User: A histidine on a strand of Immunity protein 8, from Bradymonadales, faces a tyrosine and a tryptophan of a 78-residue minibinder. What else forms this interface?

Target: MKAALINYHSPDVDDLDSWEPEQSDCFGFLLEVEIGISFEKGADVFQFMVCTPRWLEENYKKEKVVSLRGYIVVFRYDLYEIVSWIDNLIDKAAGDDWESIATWIGRYGLWEFTDHDTQPVLFPG

Starting binder: DDLGDVRRFLELMEQYKAYWRAMREAAERGEGDSFFADPARRADYERILEEYRAATHRYWALLASGRVLPSDAALVRQ

Predicted complex (target, then binder):
Amino acid sequence: MKAALINYHSPDVDDLDSWEPEQSDCFGFLLEVEIGISFEKGADVFQFMVCTPRWLEENYKKEKVVSLRGYIVVFRYDLYEIVSWIDNLIDKAAGDDWESIATWIGRYGLWEFTDHDTQPVLFPG
Amino acid sequence: DDLGDVRRFLELMEQYKAYWRAMREAAERGEGDSFFADPARRADYERILEEYRAATHRYWALLASGRVLPSDAALVRQ
């Protein structure tokens, strides 16, 4: 059983494919990625926080220690590289069922928001 | 409080997911381009998206700081 990247979007960015941050080395945004099983209908949404070290320092300047589960830290903005990294991660996910695959992917992003309904929600498109 | 923020995030996530389902169903009927033609629906979605965005960022910050653990979200769901 193989997982596949279906689509992606951001609640923070209206049209992610046409967007760039004002500073390529200082940004942070939520990336929601639709991941499903190859050749099957449906996808679950996984969340990642994509950010730079400067954004982490600014965003968490009042904290002494942070623990960053689900973060993808980049040094300069490159959406193609970010999506490629996630696609490679998904390509390495394999298992006997969706729950095993999603748990593997969930080591790198947040999946805990796909509740008791295992049918993924697909974006129109 | 921190668990209240988690509860708010989970509630908004469900409302946001409900819009995803409705948008998907409209697209399946060929009505995706008209889904937001109703200004009231557009206004409601924009409000939910704004609140979801803020609540999600807050939740991620609570997790990062260690003030909330993933197990706390599971408890709030009960």
């Amino acid at each position: 059983m193989k997982a596949a990247l279906i689509n992606y979007h951001s609640p923070d960015v209206d049209d992610l494919d046409s967007w760039e941050p004002e500073q390529s080395d200082c940004f942070g945004f939520l990336l929601e990625v639709e991941i499903g099983i190859s050749f099957e209908k449906g996808a679950d949404v996984f969340q990642f926080m994509v950010c730079t070290p400067r954004w982490l320092e600014e965003n968490y300047k009042k904290e002494k220690v942070v623990s960053l589960r689900g973060y993808i830290v980049v040094f300069r903005y490159d959406l193609y590289e970010i999506v490629s990294w996630i696609d490679n991660l998904i390509d390495k996910a394999a298992g006997d069922d969706w729950e095993s695959i999603a748990t593997w992917i969930g080591r790198y992003g947040l999946w805990e928001f796909t509740d008791h309904d295992t049918q993924p929600v697909l974006f129109p498109g | 409080d921190d668990l209240g923020d988690v509860r708010r995030f989970l509630e908004l996530m469900e409302q946001y997911k409900a819009y995803w389902r409705a948008m998907r169903e409209a697209a399946e009927r060929g009505e995706g381009d008209s889904f937001f033609a109703d200004p009231a629906r557009r206004a409601d979605y924009e409000r939910i998206l704004e609140e979801y965005r803020a609540a999600t960022h807050r939740y991620w910050a609570l997790l990062a700081s260690g003030r909330v653990l993933p197990s706390d979200a599971a408890l709030v769901r009960q």

Expert: All structures and binding outcomes here are computed, not measured. That histidine, target H9, meets Y16 and W20 of binder helix 1. On helix 3, binder W60 lies in a largely hydrophobic patch that includes target L30, F48, M49, Y71 and L110, while binder R53 and H57 reach the target loop carrying D12.

User: What does R53→K do in the binder?

Expert: Predicted binding is essentially unchanged. Arginine hydrogen-bonds to the backbone of target P11 and forms a salt bridge with D12. Lysine only rests against P11, so those particular bonds seem dispensable when the positive charge stays. The parent sequence keeps arginine.

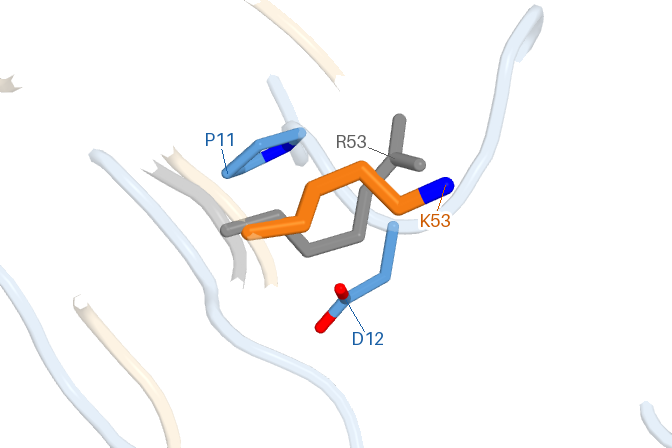
R53→K beside target P11 and D12, with the old side chain gray, the new one orange and target residues blue. In every panel, a dashed line is a polar contact in that particular model; some don't hold up in repeat predictions, and the text doesn't count them.

User: And A64→F, further along helix 3?

Expert: The modelled interaction gets much weaker. Alanine sits against target Y60 and shares a backbone hydrogen bond with S67. Phenylalanine reaches target Y60, E63 and V66, but that bond disappears, the binder shifts, and its H57 loses packing against target D12 and M49. The ring probably needs too much room. Alanine stays.

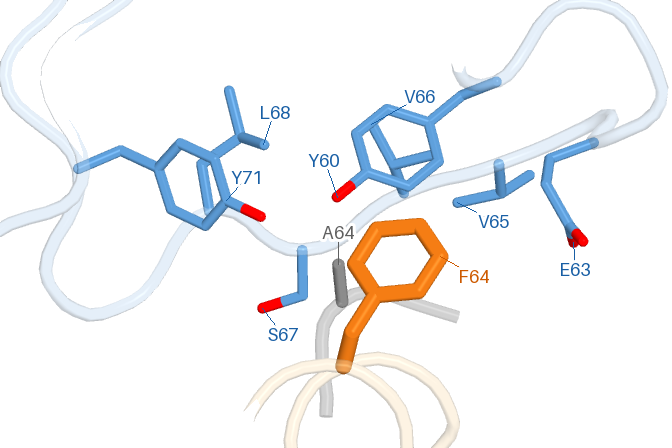
A64→F among target Y60, E63, V66 and S67.

User: What about R53→M?

Expert: Predicted binding is reduced, so arginine remains. Methionine touches target P11 and D12 without the hydrogen bond or salt bridge. Since lysine also lacks those bonds and is tolerated, the likely cost is losing positive charge near an acidic loop.

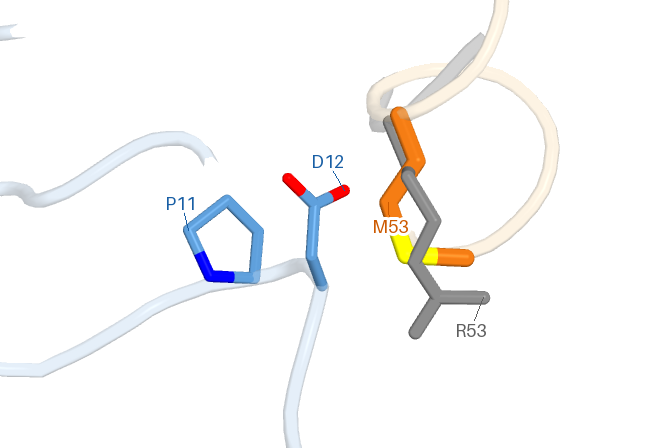
R53→M beside target P11 and D12.

User: How does P70→V fare on helix 4?

Expert: The modelled interaction holds about steady. Proline and valine both merely graze target R69, leaving little to gain or lose. The substitution is not kept.

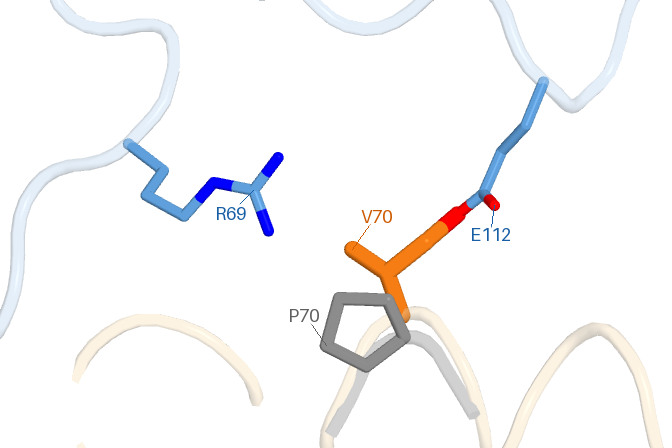
P70→V near target R69 and E112.

User: And A27→K on helix 1?

Expert: This leaves predicted binding about the same. Neither side chain makes lasting contact with the target, and alanine is retained.

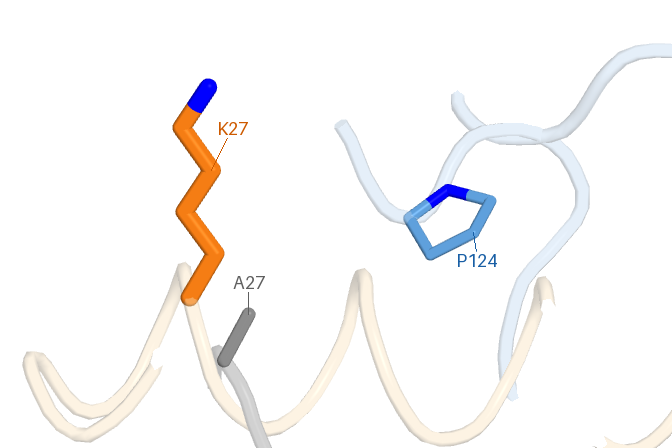
A27→K with target P124.

User: What happens with L49→F on helix 3?

Expert: Predicted binding is practically unchanged, and leucine stays. Both residues lean on target P11. Binder Y52 trades packing against target P11 for F113, and binder R53 settles against target P11, but binder Y16 and W20 lose contacts with target H9. The gains and losses may cancel.

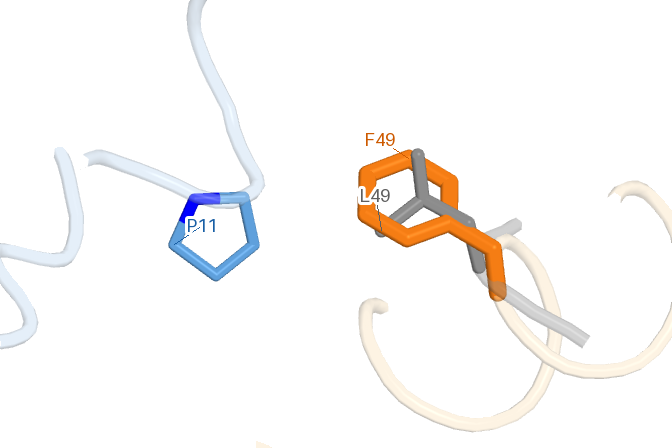
L49→F beside target P11.

User: What about E14→D on helix 1?

Expert: The modelled interaction hardly changes. The acidic side chain gets shorter, but neither version consistently reaches the target. The parent sequence stands.

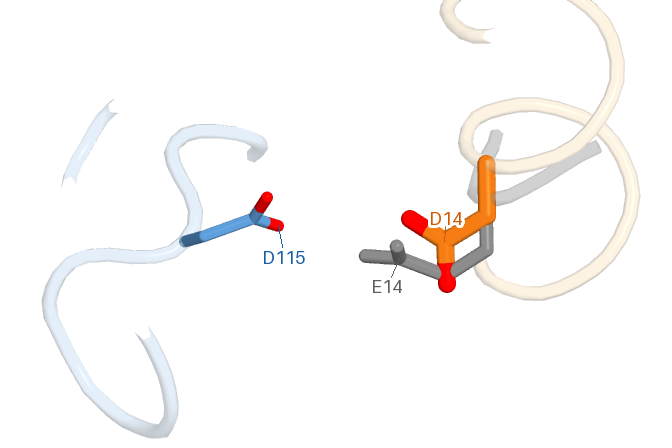
E14→D with target D115.

User: And W20→R on the same helix?

Expert: Predicted binding is improved, and this becomes the parent sequence. Tryptophan simply lies against target H9. Arginine keeps that contact, hydrogen-bonds to the histidine and forms a salt bridge with target E34, suggesting that a charged donor suits this polar surface. Binder K17 also pairs with target E112, and binder W60 gains a hydrogen bond to target Q47.

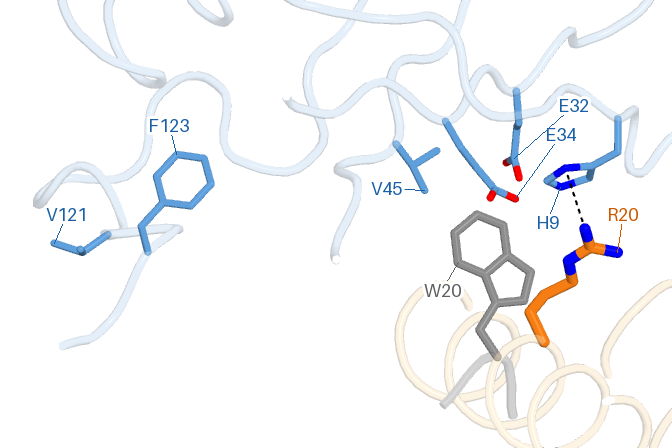
W20→R among target H9, E32, E34 and V45.

User: What does P70→D do?

Expert: It leaves predicted binding roughly unchanged. Proline skims target R69 and D115, whereas aspartate forms a salt bridge with R69. However, binder R24 loses its bridge to target E34, perhaps offsetting the gain. Proline stays.

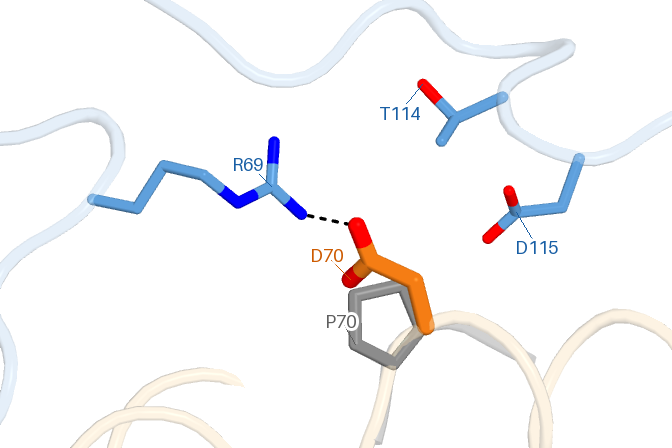
P70→D near target R69, T114 and D115.

User: How about M13→F on helix 1?

Expert: The modelled interaction gets stronger, so F13 joins R20 in the parent sequence. Methionine only brushes target E112, while phenylalanine sits against both V45 and E112, probably covering that surface better. Binder R53 gains a salt bridge with target D14, although binder R20 loses its bridge to target E34, and binder W60 its hydrogen bond to target Q47.

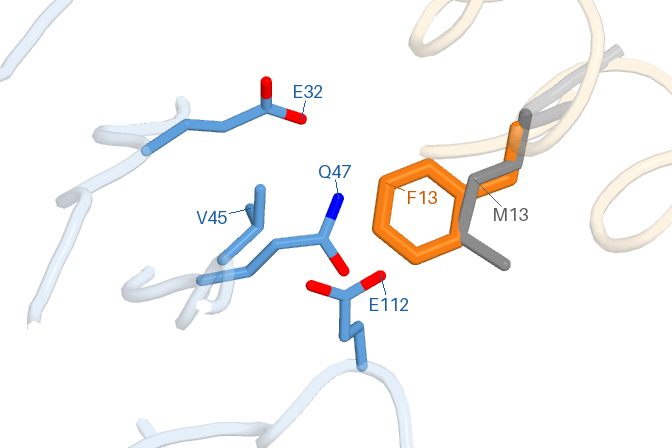
M13→F among target E32, V45, Q47 and E112.

User: And P70→A?

Expert: There is no appreciable change in predicted binding. Proline's glancing contacts with target R69, T114 and D115 shrink to a light touch on D115. With valine and aspartate also tolerated, the position looks permissive. Alanine is not carried forward.

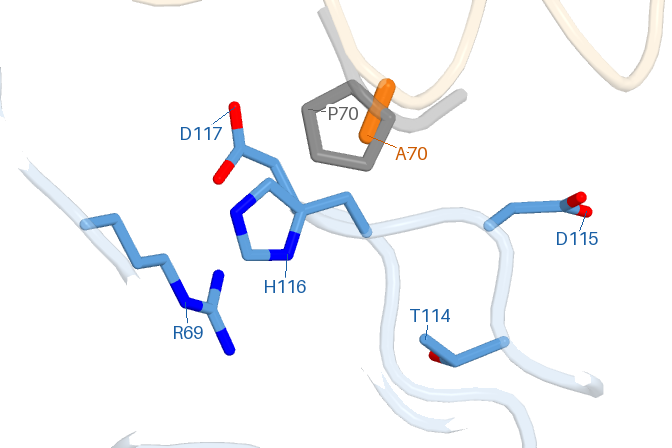
P70→A near target R69, T114 and D115.

User: What comes of the A64→I trial?

Expert: The modelled interaction gets weaker, and alanine remains. Isoleucine preserves the contact with target Y60 and the backbone bond to S67, adding packing against V66, L68 and Y71. Yet binder R53 loses contacts with target P11 and D14, and binder A74 with target D115. As with phenylalanine, extra bulk here seems to disturb the fit elsewhere.

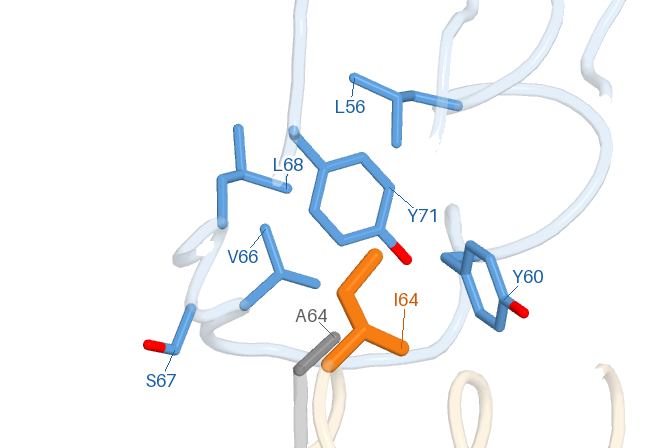
A64→I among target Y60, V66, S67, L68 and Y71.

User: What about F13→W?

Expert: Predicted binding stays about level. Tryptophan keeps phenylalanine's contacts with target V45 and E112 and extends to Q47 and L110. The smaller ring apparently supplies the useful packing already, and the parent sequence keeps it.

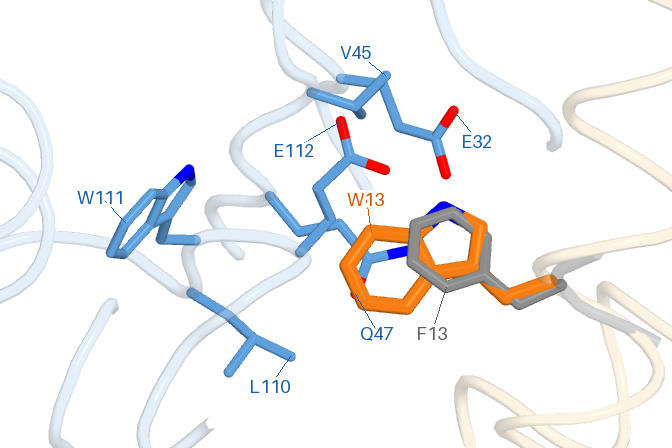
F13→W among target V45, Q47, L110 and E112.

User: And Y16→F?

Expert: The modelled interaction is much the same. Removing the hydroxyl removes the hydrogen bond to target H9, but the ring lies against H9 and P11, which may compensate. Tyrosine is retained.

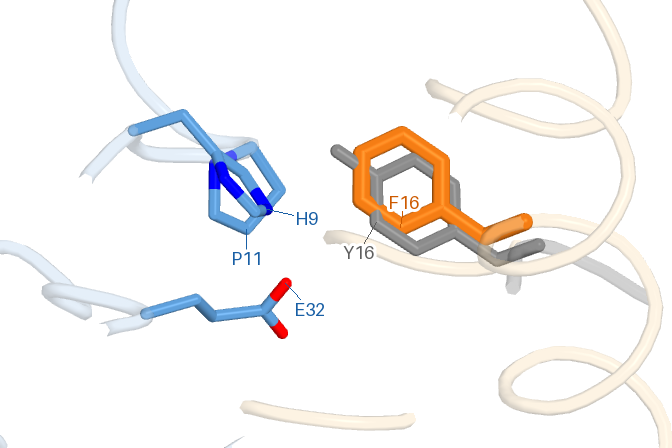
Y16→F beside target H9, P11 and E32.

User: How does T56→V fare on helix 3?

Expert: Predicted binding is improved, and valine enters the parent sequence. Both side chains meet target L30, but valine has a methyl in place of threonine's hydroxyl, plausibly a better match for leucine at nearly the same size. Binder Y16 and K17 gain packing against target H9 and V45 respectively, and binder W60 recovers its hydrogen bond to target Q47.

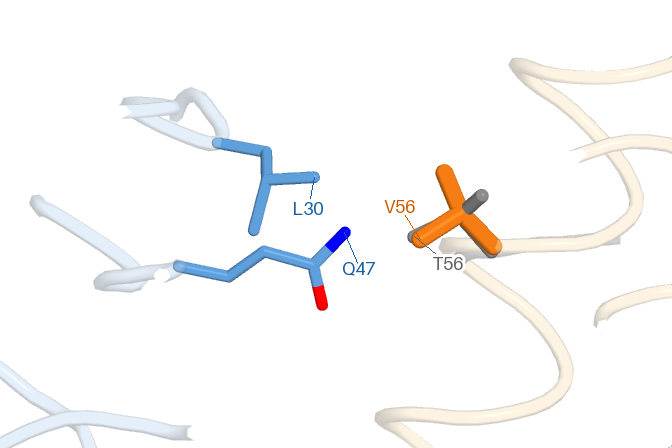
T56→V beside target L30 and Q47.

User: What about S65→L on that helix?

Expert: Predicted binding is effectively unchanged, so serine stays. Serine scarcely reaches target E63 and V65, while leucine rests on E63. Binder R53 gains a salt bridge with target D12, but binder Y16 loses its hydrogen bond to target H9, and binder A64 its contact with target V66, possibly an even trade.

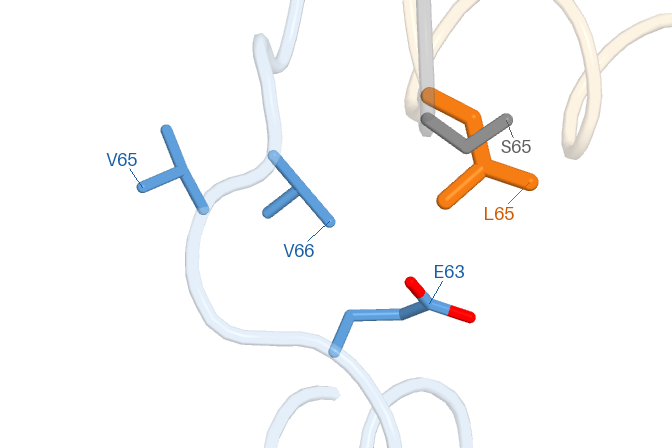
S65→L near target E63, V65 and V66.

User: Which design is best overall?

Expert: The one carrying M13→F/W20→R/T56→V, whose modelled interaction is much stronger than the starting design's and whose interface is predicted with confidence.

Final binder: DDLGDVRRFLELFEQYKAYRRAMREAAERGEGDSFFADPARRADYERILEEYRAAVHRYWALLASGRVLPSDAALVRQ

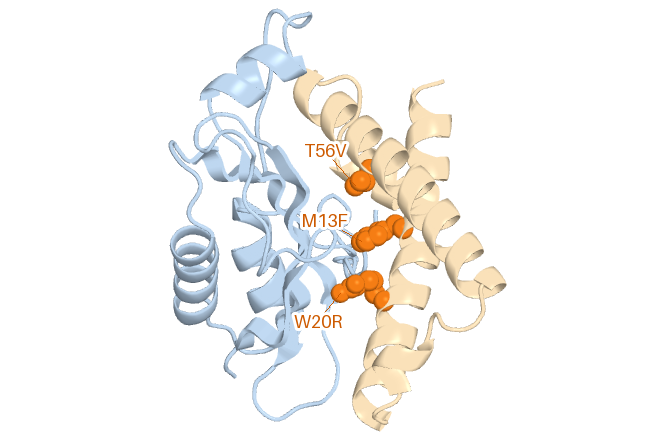
The final complex, with the target pale blue, the binder pale orange and the side chains of M13→F/W20→R/T56→V as orange spheres.

User: What does this target want from a binder?

Expert: The predictions favor a hydrophobic center with polar partners around it. On binder helix 3, W60 covers the patch around target L30, M49 and Y71, Y52 hydrogen-bonds to target E32 and Q47, and H57 to target D12. No trial varies these binder residues, so their importance is inferred from contacts. Alongside them, the predictions prefer nonpolar valine at 56, a positive side chain at 53, and small alanine at 64, where the backbones meet.

On helix 1, they favor an aromatic ring at 13 against target V45 and E112, and arginine at 20 beside target H9. Tyrosine or phenylalanine serves at 16, while binder K17 and R24 pair with target E112 and E34 respectively.

The changes to avoid are bulk at binder position 64 and, judging from methionine, loss of charge at 53. The substitutions tried at 14, 27, 49, 65 and 70 make little predicted difference, even where they add a contact.